# Shaping a nanobody against a DUF971 domain

The target is a DUF971 domain-containing protein from a Planctomycetaceae bacterium; the sequence used may be just one domain of it.

Target sequence: MQSPSNIKVHKQQRVLELIWSPDDISQLPFQYVRQHCRCAVCVDEFTGKQLLDPLTIPADLDLVDVALAGNYAMKFRWSDGHDSGLFTWDHLRQISQNSDHK

The site consists mainly of beta strands, bordered by loops and a helical residue. The binder is a nanobody, numbered sequentially along its chain rather than by an antibody scheme.

Starting nanobody: QVQLQESGGGLVMTGGSLRLSCAVSGRTFSVYEMAWFRQAPGKEREFVSGMLWLVGLTYSADSVKDRFTISRDKTKNTVYLQMNSLKPEDTAVYYCAASSRLRLLGIRRPSSYDYWGQGTQVTVSS

Predicted starting complex, target first:
């Protein structure tokens, strides 16, 4: 899956902006991205059940750090201390499309 | 196997602006992160601004985040540092750096970067 051409972090608005193309831009709240973490702490890897309770995610969650995982994914460190999630481009695309249906 | 060359340094008055460039050549597809560091006389190199190359995501040190902007031109394999509202304390040699290793989330230190340019002097006069 192809990466965004650009990613911007809007700390004041608490939004992650994914620019897939000039006409295809996703704006995802930090809380929304955080609740879709698929690491073993957040999702049971055997059953697929969400272990993370979305109500425990702070409304004022901040994005503290970012890194690439190769050329296929992002890692995030959140202000709640969570940093074990891996967000592939396909996963980010999927949650971007689901956000559009809200 | 990545070569970096800075340019654009010089003398500028307090309150002025300057744009640094860093030309990137060699095995550029292996670069994950680009950064600018600076070193004032008698000081250690300090992080200024950085970018995740593939996706253009940028971050800056708190001391410069409102005044300095890192950007890139992928077609020219060039990274820029736009420096506005310059102060005498911004006087330093500015270095372009690149990492071909995955950086662990955390503190950005010179040891995390594999390739370095030779530096360009920026002098901000009163």
């Amino acid at each position: 899956m192809q990466s965004p051409s650009n990613i911007k972090v809007h700390k004041q608005q608490r939004v992650l902006e994914l620019i897939w193309s000039p006409d295809d831009i996703s704006q995802l709240p930090f809380q929304y991205v955080r609740q879709h973490c698929r690491c073993a702490v957040c999702v049971d890897e055997f059953t697929g059940k969400q272990l993370l309770d979305p109500l425990t995610i702070p409304a004022d969650l901040d994005l503290v750090d970012v890194a690439l995982a190769g050329n296929y994914a992002m890692k995030f460190r959140w202000s709640d201390g969570h940093d074990s999630g891996l967000f592939t481009w396909d996963h980010l695309r999927q949650i971007s499309q689901n956000s559009d249906h809200k | 196997q990545v070569q970096l060359q800075e340019s654009g340094g010089g003398l500028v008055m307090t309150g002025g602006s300057l744009r640094l460039s860093c030309a990137v050549s060699g095995r550029t597809f292996s670069v994950y992160e680009m950064a600018w560091f600076r070193q004032a006389p008698g000081k250690e190199r300090e992080f200024v601004s950085g970018m995740l190359w593939l996706v253009g995501l940028t971050y800056s040190a708190d001391s410069v985040k409102d005044r300095f902007t890192i950007s890139r031109d992928k077609t020219k394999n060039t990274v820029y540092l736009q420096m506005n509202s310059l102060k005498p304390e911004d006087t330093a040699v500015y270095y372009c750096a690149a990492s071909s290793r995955l950086r662990l989330l955390g503190i950005r230190r010179p040891s995390s970067y594999d390739y370095w340019g030779q530096g360009t002097q920026v002098t901000v006069s009163s």

All structures and binding outcomes here come from computation, not measurement. Each candidate makes one swap in the nanobody and is compared with the template, the best design so far.

## CDR2 and CDR3 along the target's strands

Q: What happens when the CDR2 leucine at 54 becomes valine, L54V?

A: The candidate is expected to be a much weaker binder. L54 rests against the target's S3, N71 and W89, whereas the valine version has no reliable modelled placement. Valine is also hydrophobic, but it may be too short to span these residues.

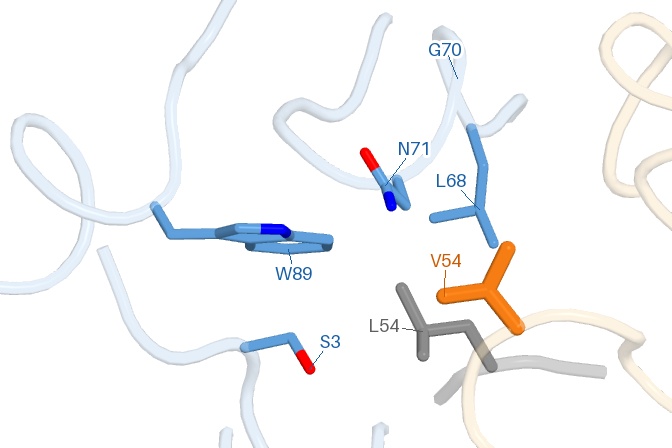
L54V beside target S3, L68, G70, N71 and W89, with the old side chain gray, the new one orange and target residues blue. Here and below, any dashes link polar atoms that lie close in one sampled model; a bond that most other predictions lack is treated as absent in the text.

Q: How does L57I, also in CDR2, fare?

A: Much weaker binding is expected. L57 nestles against the target's I7, V9 and V66, a hydrophobic patch, and with isoleucine the complex becomes uncertain. The two side chains are the same size, but isoleucine branches closer to the backbone, so shape probably matters here.

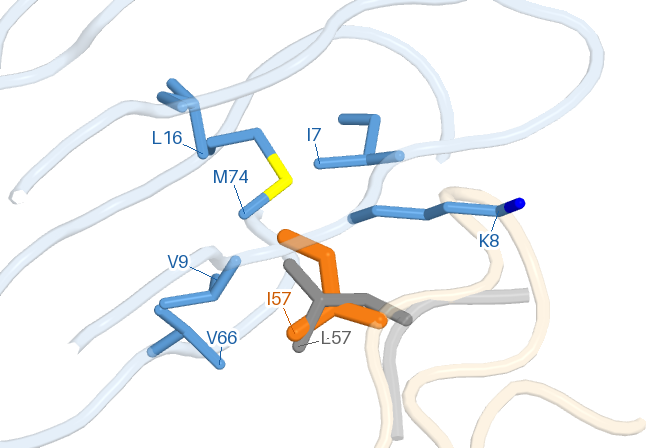
L57I, laid onto the template's pose, near target I7, V9, V66 and M74.

Q: What does the same exchange do in CDR3, as L105I?

A: It is expected to give a much weaker binder. L105 lies across the target's D65, V66, A67, K75 and R77, and no dependable arrangement emerges for isoleucine. Its early branch may keep it from settling onto the strands.

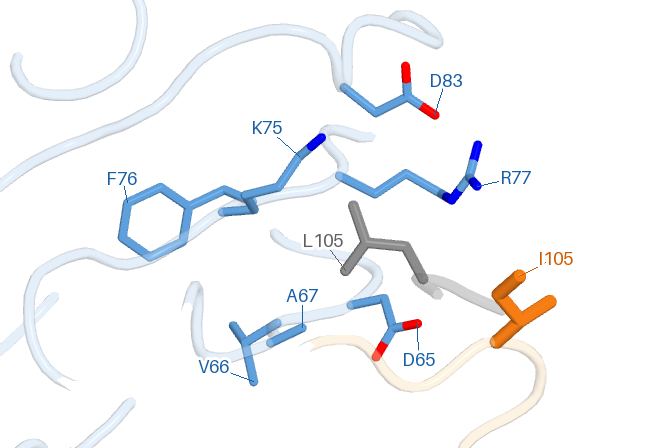
L105I, superimposed on the template's pose, with target D65 to A67, K75 to R77 and D83.

Q: What if position 54 has no side chain, as in L54G?

A: Predicted binding drops sharply. Glycine offers nothing to replace leucine's contacts with target S3, N71 and W89, and the model cannot place the nanobody with confidence. Added loop flexibility could contribute too.

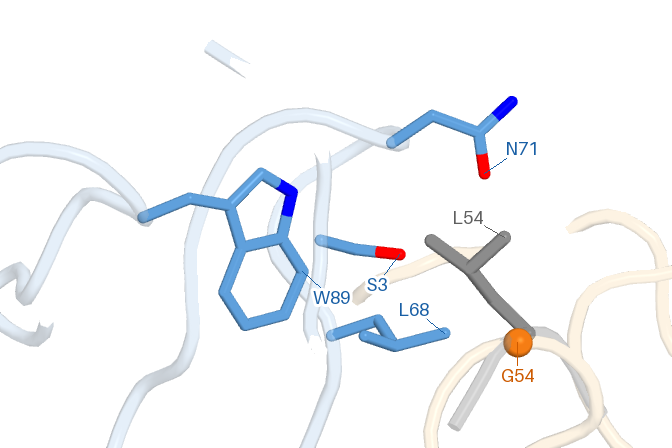
L54G, laid onto the template's pose, near target S3, L68, N71 and W89.

## CDR1 and CDR2 near the target's L68 to N71

Q: In CDR1, what is the effect of Y32K?

A: A much weaker binder is expected. Y32 leans on the target's G70, where the absence of a side chain can let a ring approach the backbone. Lysine substitutes a flexible, charged chain that probably covers this spot poorly, and it yields no trustworthy complex.

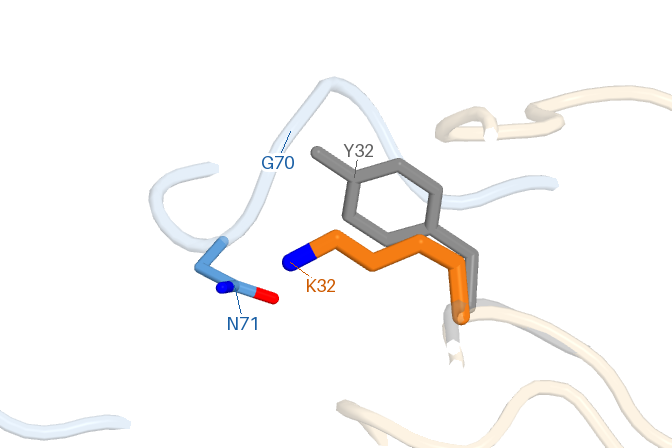
Y32K, overlaid on the template's pose, beside target G70 and N71.

Q: How does L52V in CDR2 compare with the template?

A: It is expected to bind far more weakly. L52 touches the target's V66, A67 and L68, a nonpolar stretch of strand. With valine the binding geometry is unresolved, plausibly because the shorter side chain leaves a gap.

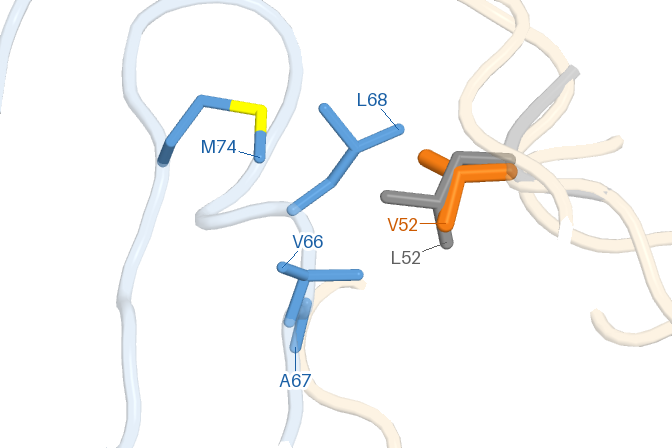
L52V, laid onto the template's pose, with target V66, A67, L68 and M74.

Q: What comes of putting arginine at 54, L54R?

A: This candidate is also expected to be a much weaker binder, and it has no convincing placement. Arginine has ample length, but it brings a charge where leucine meets the uncharged target residues S3, N71 and W89. Taken with valine and glycine, this suggests that the position needs both reach and nonpolar character. The starting design remains the template.

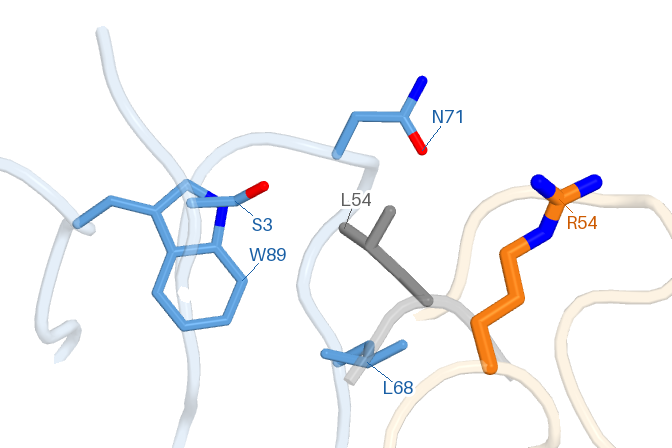
L54R near target S3, L68, N71 and W89.

## CDR3 and CDR2 around the target's V66

Q: What does L105F do in CDR3?

A: The candidate is expected to be a stronger binder, and it becomes the template. Phenylalanine keeps leucine's contacts with target D65, V66, A67, K75 and R77 and also reaches F76. A broad, flat ring probably covers the strands better, and the long stems of lysine and arginine offer nonpolar surface despite their charged tips.

The gain comes despite losses elsewhere: the nanobody's L54 leaves target W89, and its L102 leaves target A69.

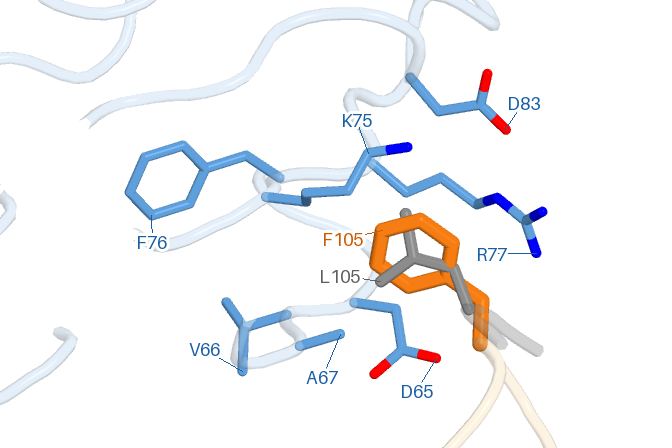
L105F with target D65 to A67, K75 to R77 and D83.

Q: What about the next residue along, with G106K?

A: Expected binding is much weaker than for the new template. The backbone of G106 hydrogen-bonds to target D65. Lysine might seem a natural partner for that aspartate, yet no credible complex results. The loop may need glycine's small size or backbone freedom to make its approach.

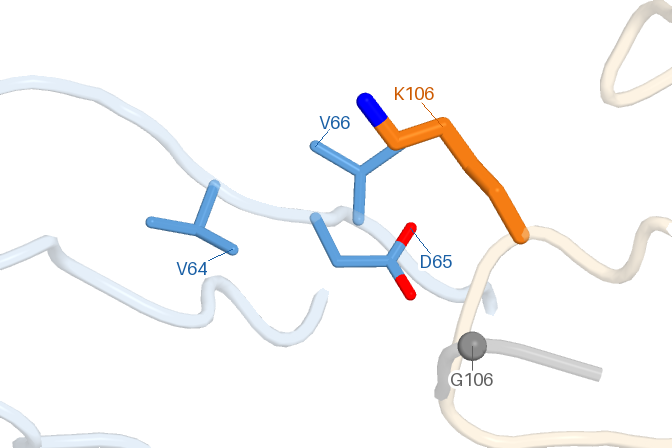
G106K, laid onto the template's pose, beside target V64, D65 and V66.

Q: How does phenylalanine fare in CDR2, as L57F?

A: It is expected to make a much weaker binder. Leucine's fit against target I7, V9 and V66 gives way to an uncertain complex. Both isoleucine and phenylalanine are hydrophobic, so their results suggest that this patch selects for leucine's particular shape.

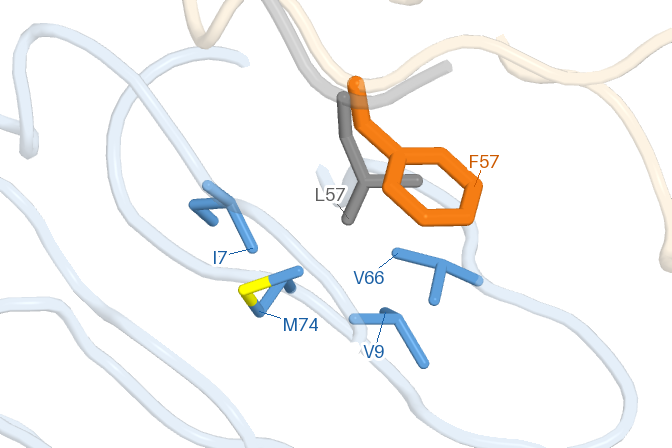
L57F among target I7, V9, V66 and M74.

## The rim near the target's G70 and N71

Q: What follows from Y32N in CDR1?

A: A weaker binder is expected. Tyrosine's contact with target G70 disappears, and asparagine only grazes L68. The small polar side chain seems unable to replace the ring's surface.

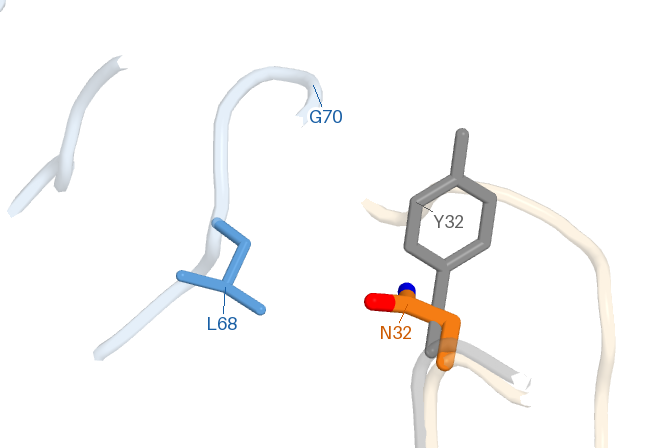
Y32N beside target L68 and G70.

Q: And the longer amide, with Y32Q?

A: This too is expected to bind more weakly than the template. Glutamine brushes target L68, G70 and N71 without settling against any of them as tyrosine does on G70. Lysine, asparagine and glutamine all lack a ring, which may be their shared shortcoming.

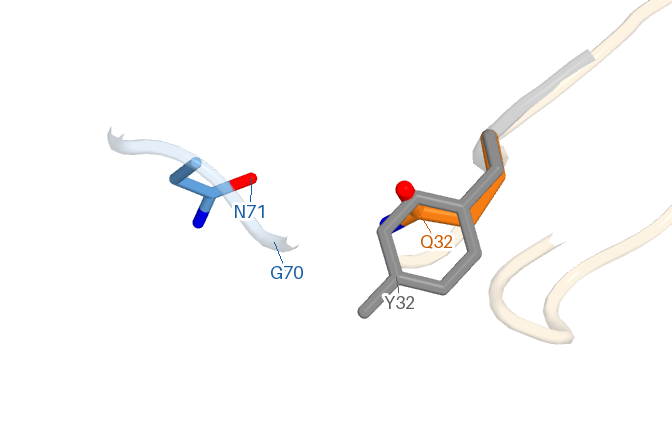
Y32Q beside target G70 and N71.

Q: What does L54V do now that the template carries F105?

A: The expectation is a weaker binder, though the drop is smaller than in the starting design. Here L54 sits against target S3 and N71, while valine only skims S3, P4 and S5. The nanobody's L102 regains target A69, but this does not make up the loss. Short reach again looks like the problem, and the size of the penalty appears to depend on the rest of the binder.

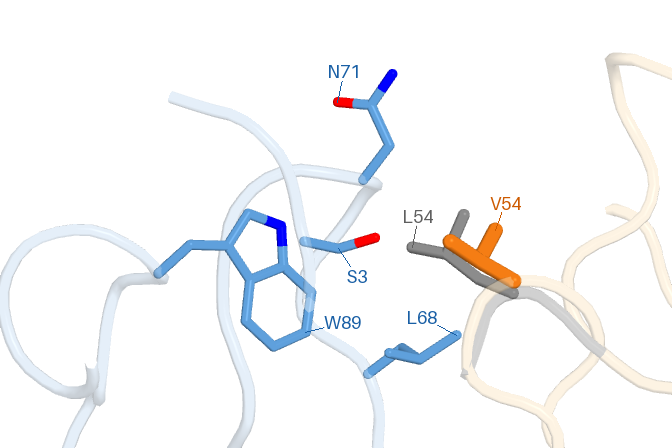
L54V in the F105 template, near target S3, L68, N71 and W89.

## CDR3 on the strand face

Q: What is the result of exchanging one ring for another, F105H?

A: The candidate is expected to be a much weaker binder. F105 covers target D65 to A67 and K75 to R77, but the histidine version finds no reliable position. Histidine is smaller and more polar, so a ring alone is apparently not enough. The results at 105 point to a need for both nonpolar surface and a suitable shape.

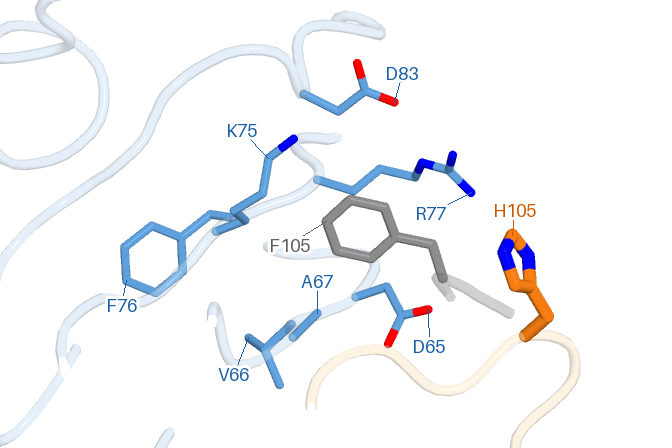
F105H, laid onto the template's pose, with target D65 to A67, K75 to R77 and D83.

Q: What happens one position earlier, with L104W?

A: A stronger binder is expected, and this swap joins F105 in the template. L104 has no lasting contact with the target. Tryptophan spreads over target D65, V66, A67, K75, F76 and R77, the patch that F105 occupied, and extends to D83.

The loop appears to shift. F105 now forms backbone hydrogen bonds with target D65 and with the backbone of V66, and the nanobody's L102 meets target L68. Meanwhile, its R103 gives up a salt bridge to target D65 and a hydrogen bond to the V66 backbone, and its L52 loses target A67. The wider ring and new backbone pairing plausibly outweigh these losses, though their shares cannot be separated.

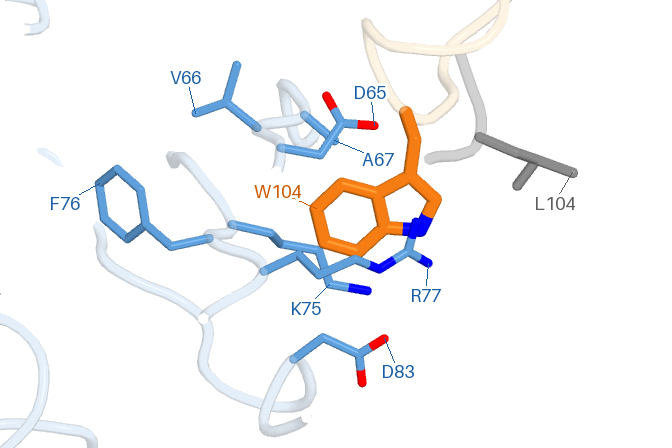
L104W with target D65 to A67, K75 to R77 and D83.

## CDR1 and the CDR2 tip

Q: How does E33N in CDR1 affect the design?

A: Much weaker binding is expected, and the modelled complex becomes unreliable. E33 makes no steady contact with the target, so the contacts do not explain this result. It may help support the nanobody's own loops.

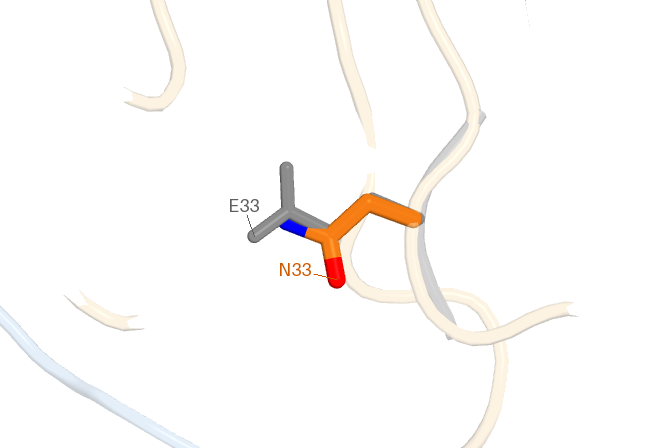
E33N, laid onto the template's pose, with no target residue close enough to be drawn.

Q: What does V55E do in CDR2?

A: It is expected to produce a much weaker binder. V55 pairs backbone to backbone with target I7 and tucks its side chain against I7 and W89. With glutamate, no firm placement is found. Burying a charge against these hydrophobic residues is probably costly and could disturb the backbone pairing too.

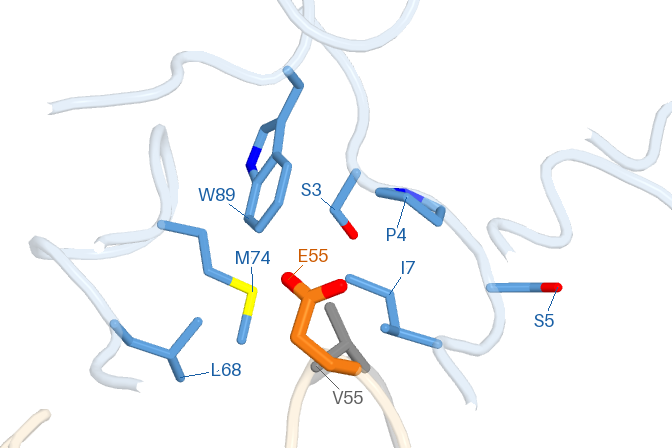
V55E, overlaid on the template's pose, near target S3, I7, L68, M74 and W89.

## The whole interface

The best design carries L104W and L105F. It is expected to be a much stronger binder than the starting nanobody, and its predicted interface is moderately confident.

Final nanobody: QVQLQESGGGLVMTGGSLRLSCAVSGRTFSVYEMAWFRQAPGKEREFVSGMLWLVGLTYSADSVKDRFTISRDKTKNTVYLQMNSLKPEDTAVYYCAASSRLRWFGIRRPSSYDYWGQGTQVTVSS

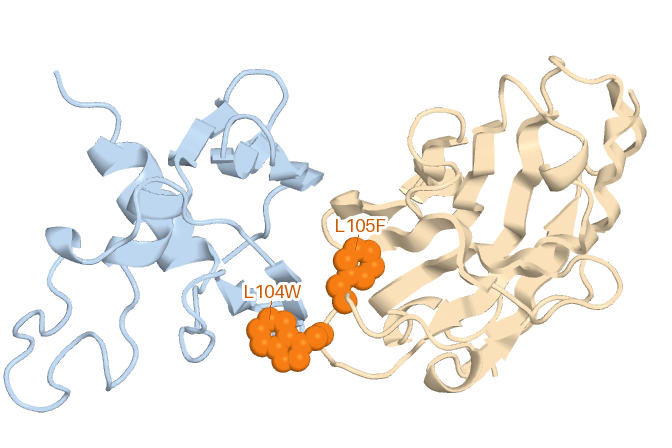
The final complex, with the target pale blue, the binder pale orange and the side chains that differ from the start as orange spheres.

The predictions favor a large aromatic side chain over the target's D65 to A67 and K75 to R77, supplied here by the nanobody's W104. Beside it, F105 and G106 make backbone hydrogen bonds to target D65, and F105 also pairs with V66. The improvement comes even as R103 loses its salt bridge.

In CDR2, the predictions favor closely fitted aliphatic side chains: L52 on target L68, L54 by S3, L68 and N71, V55 on I7 and W89, and L57 on I7, V9 and V66. The backbone bond from V55 to target I7 persists, as does the hydrogen bond from framework R72 to the target's S5 backbone. CDR3's L102 adds contact with target L68 and G70.

They also favor keeping the nanobody's Y32 and E33, although neither is among the final design's steady contacts. The swaps they disfavor are shortening the leucines at 52 and 54, reshaping L57, adding charge at 54, 55 or 106, and placing isoleucine or histidine at 105.